The target was a DUF503 domain-containing protein from a Poribacteria bacterium. The site lay along its β-strands and a neighbouring helical surface, and the binder was a nanobody.

Target sequence: MRIGICTLYLTISDSQSLKEKRQVLKSLKDQIRNKFNVSIAEVEGQNHRRQAKLGIACIDNDTQNANRVLSKVVSFVEQFRLAEMVNYEIEII

Starting nanobody: EVQLVESGGGLVQTGDSLRLSCAASGSISSSHQMAWFRQAPGKQRELVARVDSDGTTYYADFAKVRFTISRDTAKQTVYLQMSSLRPEDTAVYYCAVLIGWDRYWGQGTQVTVSS

A model of the two together, with the target as the first chain:
Amino acid sequence: MRIGICTLYLTISDSQSLKEKRQVLKSLKDQIRNKFNVSIAEVEGQNHRRQAKLGIACIDNDTQNANRVLSKVVSFVEQFRLAEMVNYEIEII
Amino acid sequence: EVQLVESGGGLVQTGDSLRLSCAASGSISSSHQMAWFRQAPGKQRELVARVDSDGTTYYADFAKVRFTISRDTAKQTVYLQMSSLRPEDTAVYYCAVLIGWDRYWGQGTQVTVSS
């Protein structure tokens, strides 16, 4: 059993308010949950107008499968036009 | 503390190859992305390539064909293999590690490509 952990560091440059940022993040989180078998939560920056840190976790039978799932999530987020991904970090334990 | 030391720069001719190396030490884990940037005189520092913990790479458009980034996680070392060098590749090349919201930089290594 392997646990994949992905941390996303995002900015939402087009938001004019915390409410707009939260709507963008809700949309992103909902889309990720619908497309991938992962858990996702906002782990920092809930009150920051433009920045968000998201935590993503998956369980898989081996390291390669966990990496593949998380890499696909990262690719999806890179194509999500309402947020910019500043950095990401992946760890398999 | 994060420390990054670049090496392998120098003066070469158009068409030559160079391999840059960067050794990283300090509070760095394998989960952190490593990258090469470059800065020509009078220009802003620009991304050349980056590589993540599982070896997934990204290249700027100018680098896609001629440059290869690779990583030795056991040695905490990143490499940039540059081929078919051109005078416009003349720049200081910087190693970077991306940790959270921050980028940590080496001191840079000069690459000069003559006609």

All structures and changes in binding were computed predictions, and none was measured in the laboratory. Residues are numbered sequentially along each chain, without an antibody scheme, and belong to the binder unless marked as the target's.

In the starting model, CDR1 placed H32 against target E89, while Q33 hydrogen-bonded to target N87 and the backbone of target Y88. In CDR2, R50 formed a salt bridge with target E78, and D52, S53 and D54 hydrogen-bonded to the target's Y88, I90 backbone and S71, respectively. In CDR3, L98 lay against target N87, the G100 backbone bonded to target N87 and E89, and W101 covered target Y9, L10, Q51, A52 and V86. Each variant was built on and compared with the incumbent, the best design so far.

## Variant 1

The predicted affinity of Q33P/G100D/W101F sank below that of the starting design. Proline lost the hydrogen bonds of Q33, D100 brought a negative charge near target E89, and F101 lacked the tryptophan's contacts with target L10 and V86. The pose shifted and the R50 salt bridge broke, although no single mutation could be blamed.

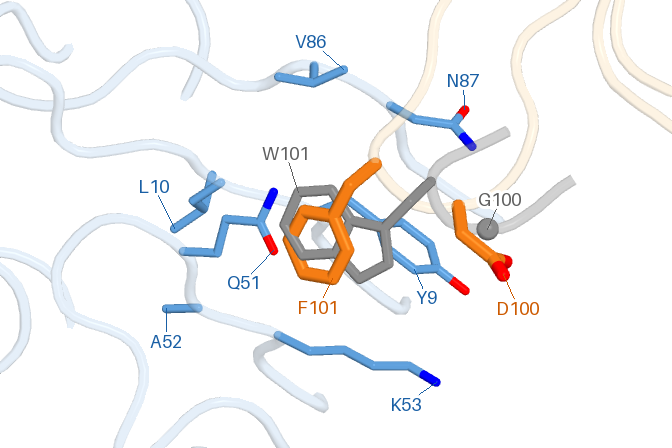
W101F and G100D near target Y9, Q51 and N87, with old side chains in gray, new ones in orange and target residues in blue. Each close-up shows one of several predicted models, with close polar atoms joined by dashes; only those that persist from model to model count as bonds in the text.

## Variant 2

Binding was modelled for D54Q/I99R/G100W, which hurt it severely. D54 had bonded to target S71, and G100 to target N87 and E89, which I99 only grazed. No reliable pose emerged, so crowding by tryptophan at the closely apposed position 100 was only one possible cause.

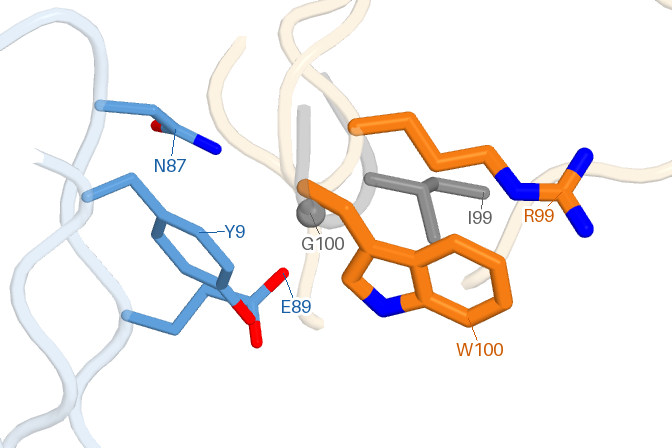
G100W and I99R beside target Y9, N87 and E89.

## Variant 3

With L98F alone, predicted affinity was lowered. Leucine had rested against target N87, whereas phenylalanine only brushed target V86, N87 and E89. D52 also came near the like-charged target E78, suggesting both looser packing and some repulsion.

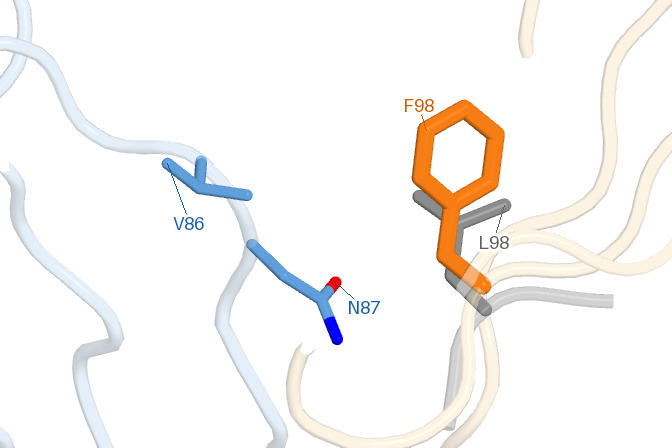
L98F beside target V86 and N87.

## Variant 4

When T56S/L98F/R103K was introduced, predicted binding went up, and this variant became the incumbent. Position 56 traded a faint contact with target S71 for one with target Y88, F98 only skimmed the surface, and position 103 had no lasting contact before or after. Elsewhere, S53 gained packing against target Y88 and E89 and the D54 backbone bonded to target N67, while H32 and Q33 lost contacts. Since L98F alone had hurt, the gain presumably depended on one or both companion mutations, whose own contacts did not explain it.

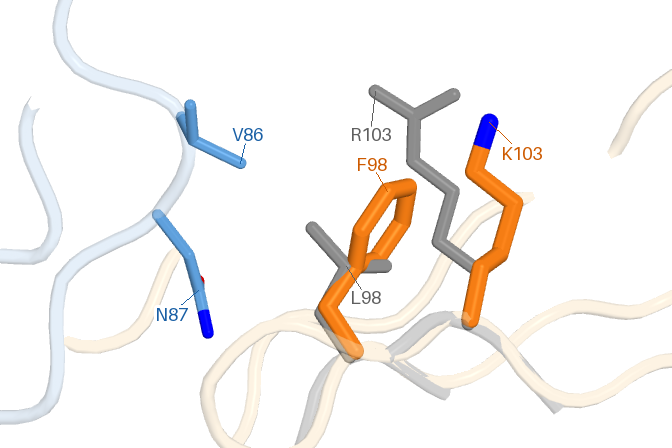
L98F and R103K, shown with target V86 and N87.

## Variant 5

The expected affinity of S31H/S53E/G100P fell far below the incumbent's. S31 had been peripheral, but S53 had bonded to the target I90 backbone and G100 to target N87 and E89. The variant could not be placed with confidence. Proline lacks an amide hydrogen and restricts the backbone, so it may have disrupted the bonds at position 100.

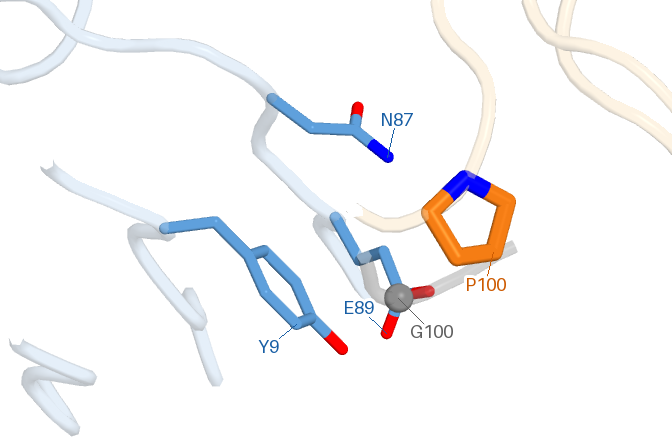
G100P near target Y9, N87 and E89.

## Variant 6

Modelling of S31A/D52Y/S53T indicated that it hurt binding. A31 gained contact with target E91 and Y52 still lay against target Y88, but T53 lost the serine's bond to the target I90 backbone. D54 also lost its bonds to target N67 and S71, and the added packing apparently did not compensate.

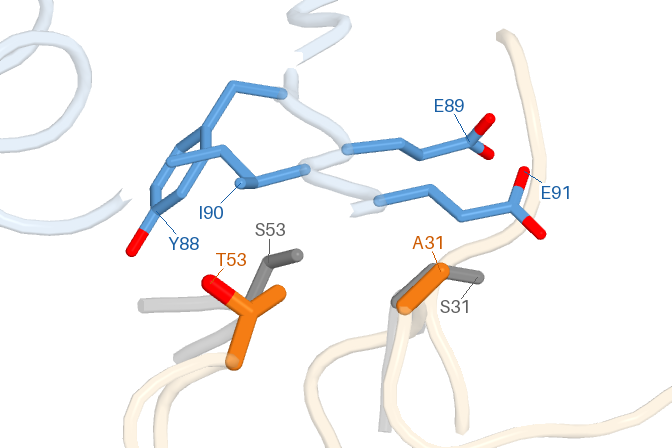
S53T and S31A along target Y88, E89, I90 and E91.

## Variant 7

For S53T alone, computed affinity was sharply lowered. Serine had fitted against target Y88 and E89 while bonding to the target I90 backbone, and threonine yielded no dependable pose. Because the hydroxyl was retained, the extra methyl group was probably hard to accommodate so near the strand. The other mutations in variant 6 seemed to have softened this cost.

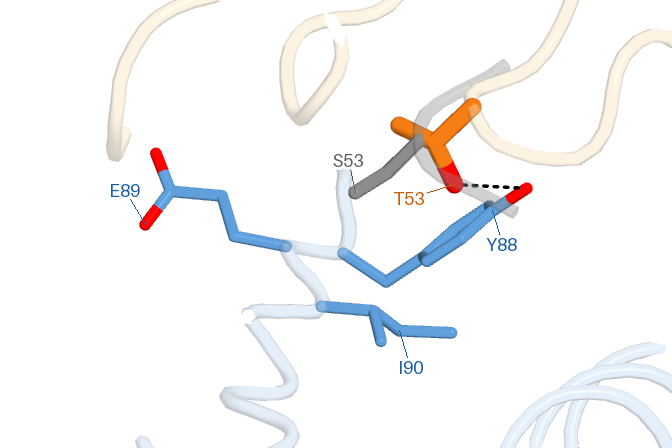
S53T beside target Y88, E89 and I90.

## Variant 8

Once D54G was made, predicted binding rose, giving a new incumbent. Aspartate had hydrogen-bonded to target N67, S71 and Y88, whereas glycine scarcely reached target N67. Although S53 also lost packing, H32 returned to target E89 and Q33 recovered its packing and backbone bond with target Y88. Removing a well-connected side chain may thus have let CDR1 settle more favorably.

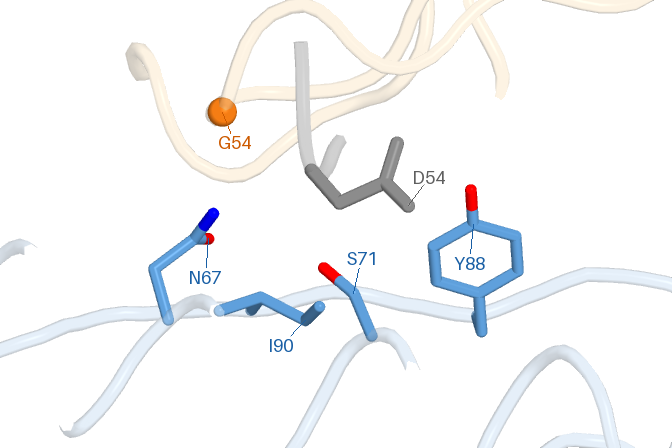
D54G among target N67, S71, Y88 and I90.

## Variant 9

The modelled affinity of G54E/F98L/G100N dropped below the incumbent's. E54 gained packing against target N67, I90 and I92, and L98 met target N87 as F98 by then did. N100 kept both backbone bonds and added a hydrogen bond to target Y9. These contacts did not account for the loss.

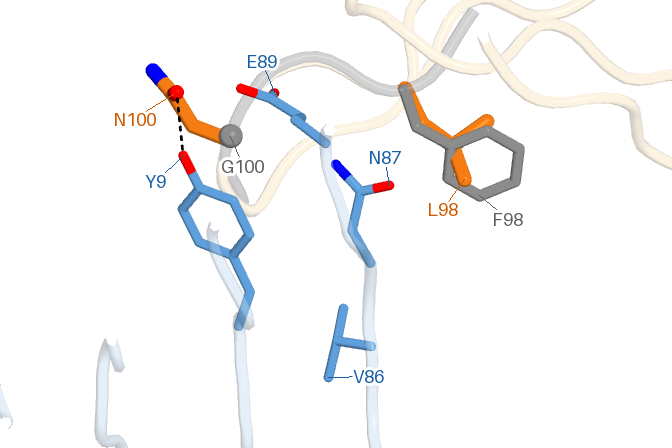
G100N and F98L near target Y9, V86, N87 and E89.

## Variant 10

Binding was computed for I28V/G54Q/W101F, which improved it, and all three mutations were carried forward. Q54 reached target N67, I90 and I92, a surface that glycine had left largely uncovered. F101 retained the tryptophan's contacts apart from target A52, and position 28 had no persistent contact in either form. Added packing by an uncharged side chain at 54 was a plausible contributor, but it was not isolated.

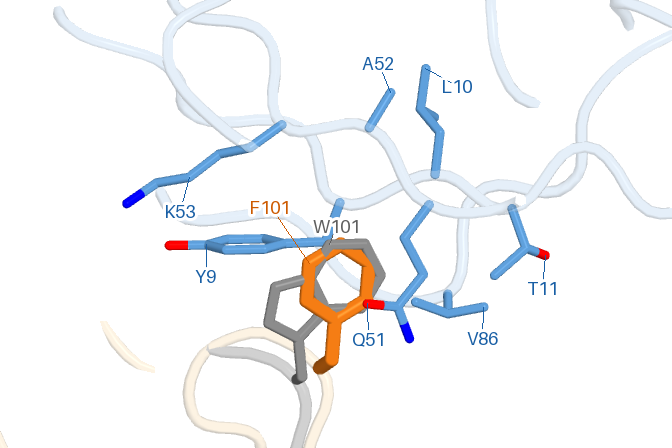
W101F against target Y9, L10, Q51, A52 and V86.

## Variant 11

The predicted affinity of Q33F/D52F/F101V lay far below the incumbent's. The phenylalanines removed side chains that had hydrogen-bonded to target N87 and Y88, while valine offered less surface to the patch around target Y9. Any of these changes could have mattered, and there was no trustworthy pose to distinguish them.

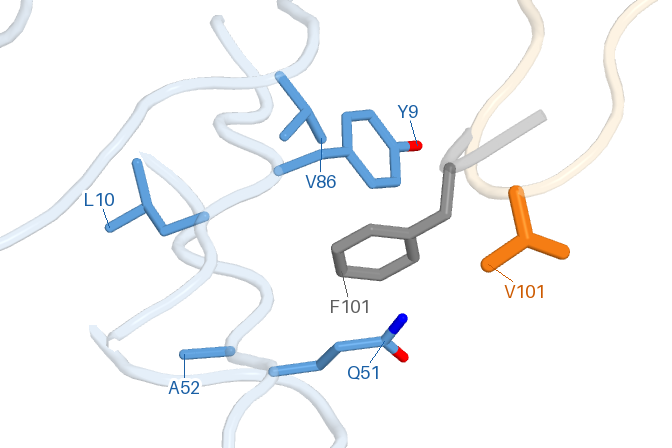
F101V near target Y9, L10, Q51 and V86, with the variant superimposed on the earlier design's pose.

## Variant 12

Evaluation of I99P/G100S/F101Y predicted severe harm to binding. This stretch of CDR3 had supplied backbone bonds to target N87 and E89 and ring packing around target Y9. Adding proline while removing glycine may have restricted the loop's shape, although the modelled complex was too uncertain to show this.

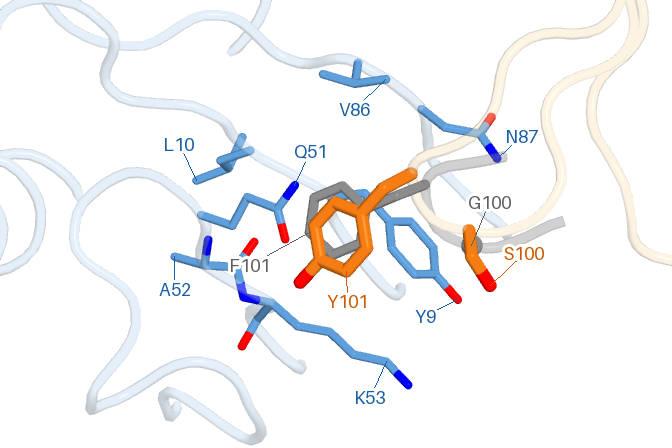
F101Y and G100S near target Y9, Q51, V86 and N87.

## Variant 13

With S53D, expected affinity was greatly reduced. Aspartate lost the hydrogen bond to the target I90 backbone, while H32 packing and the G100 bond to target E89 also disappeared. A carboxylate cannot donate a hydrogen bond as the serine hydroxyl can. Together with S53T, this suggested that the position needed both a donor and a very small side chain.

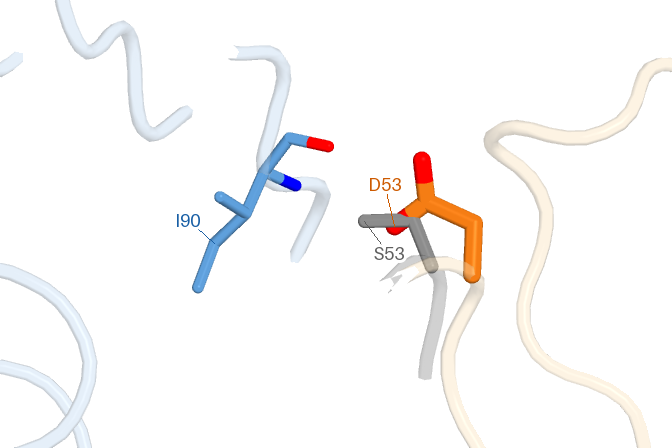
S53D beside target I90.

## Variant 14

When D52N/G100T/F101L was made, predicted binding went down steeply. The original residues had bonded to target Y88, N87 and E89 and covered the patch around target Y9. No credible pose remained, leaving the effects of the lost charge, glycine and aromatic ring unresolved.

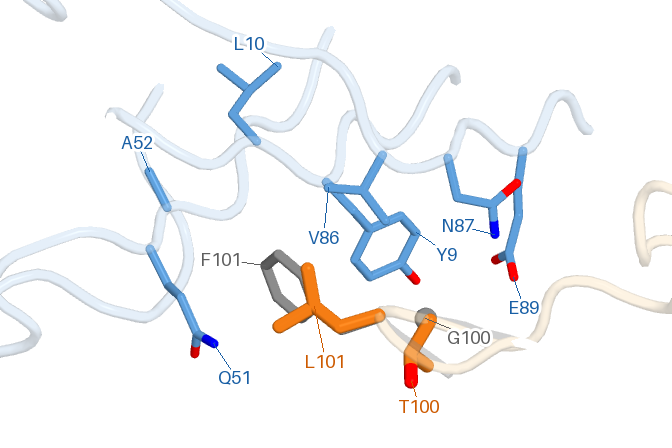
F101L and G100T near target Y9, V86, N87 and E89.

## Variant 15

The computed affinity of F98Q fell below the incumbent's. Glutamine still lay against target N87, but H32 lost its packing with target E89. The hydrophobic ring may have supported the neighbouring loops in this background, even though it had not helped when added alone to the starting design.

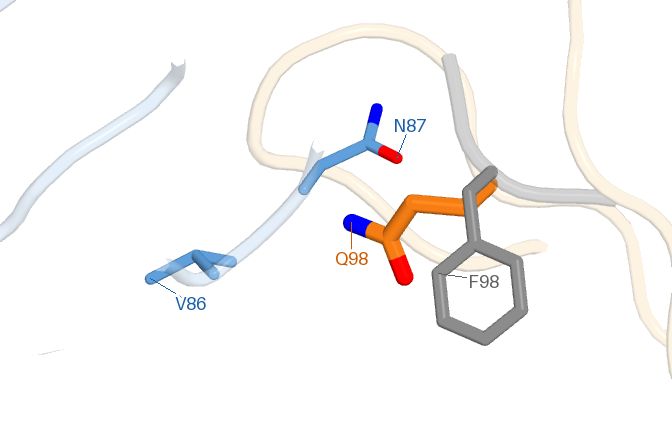
F98Q beside target V86 and N87.

## Variant 16

Binding was modelled for D52A/Q54Y/I99H, which weakened it greatly. Y54 extended the glutamine's contacts to target T63 and E91 and bonded to the target I92 backbone, while position 99 remained marginal. However, A52 lost the hydrogen bond to target Y88, and F101 left target L10. These losses may have outweighed the larger footprint at 54.

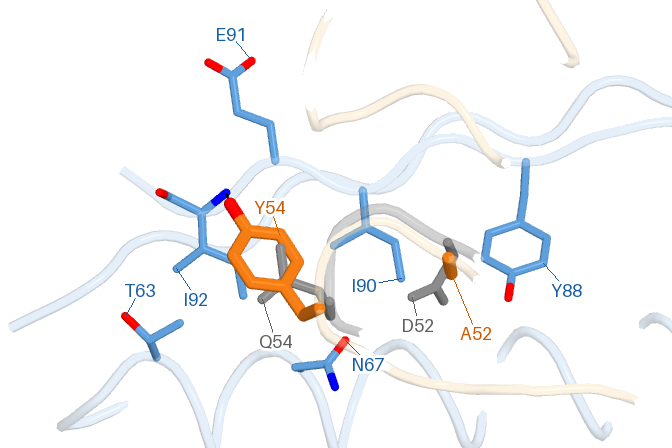
Q54Y and D52A among target T63, N67, Y88, I90 and I92.

## Variant 17

For S31I/R50Y/F101L, predicted affinity was lowered. The nanobody adopted a different pose, in which Y50 bonded to target S27 and Q31 and lay against target F80 and L82. L101 merely grazed target R81, and I31 had no lasting contact. Losing the salt bridge to target E78 and the aromatic packing around target Y9 may have released the original arrangement.

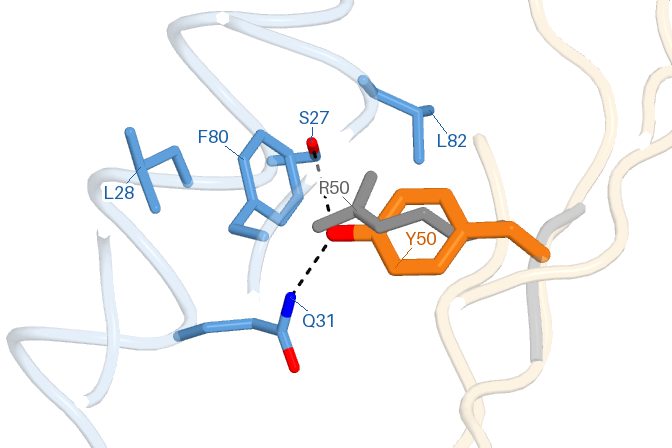
R50Y near target S27, Q31, F80 and L82, with the old binder superimposed on the new pose.

## Variant 18

On introducing Q54E/S56V/F101M, predicted binding dropped sharply. E54 lost the glutamine's contact with target I92, M101 lost the ring's contact with target L10, and position 56 stayed peripheral. Reduced packing in both loops, perhaps aggravated by the new charge, was a possible cause.

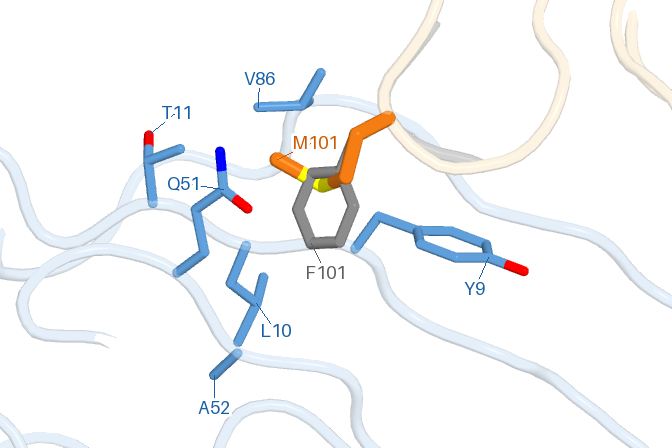
F101M against target Y9, L10, Q51 and V86.

## The final design and the target's preferences

The best design was variant 10, which carried I28V/D54Q/T56S/L98F/W101F/R103K relative to the start. It was predicted to bind far better than the starting nanobody, with a confidently modelled interface.

Final sequence: EVQLVESGGGLVQTGDSLRLSCAASGSVSSSHQMAWFRQAPGKQRELVARVDSQGSTYYADFAKVRFTISRDTAKQTVYLQMSSLRPEDTAVYYCAVFIGFDKYWGQGTQVTVSS

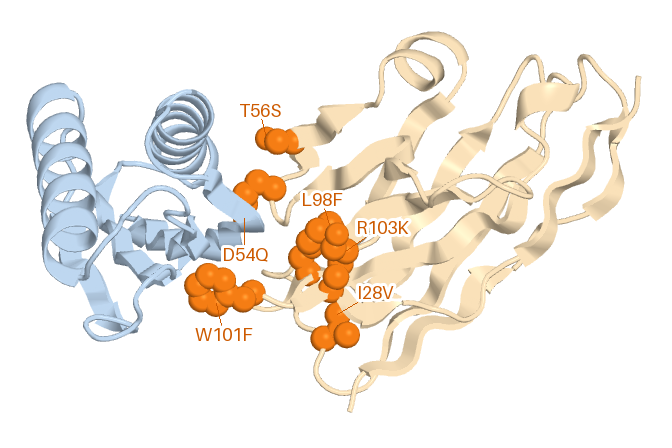
The final complex, with the target in pale blue, the binder in pale orange and side chains that differ from the start as orange spheres.

The predictions favored a binder that preserved hydrogen bonds along the target strand from N87 to I90, through Q33, D52, S53 and the G100 backbone. The evidence was clearest for serine at 53, where both threonine and aspartate were very costly alone. Every variant that replaced Q33, D52 or G100, or removed the R50 salt bridge to target E78, also fared worse, although each carried other mutations.

Around this polar core, the favored design packed H32 against target E89, a neutral glutamine at 54 against target N67, I90 and I92, and phenylalanine at 101 against target Y9, L10, Q51 and V86, a patch that tryptophan also covered. Phenylalanine at 98 was preferred to glutamine beside target N87, but its value appeared to depend on the surrounding sequence. The predictions argued against branching or negative charge at 53 and, less directly, against any side chain at 100, acidic residues at 54 and non-aromatic residues at 101. They also discouraged gaining peripheral contacts at the expense of hydrogen bonds to the target strand.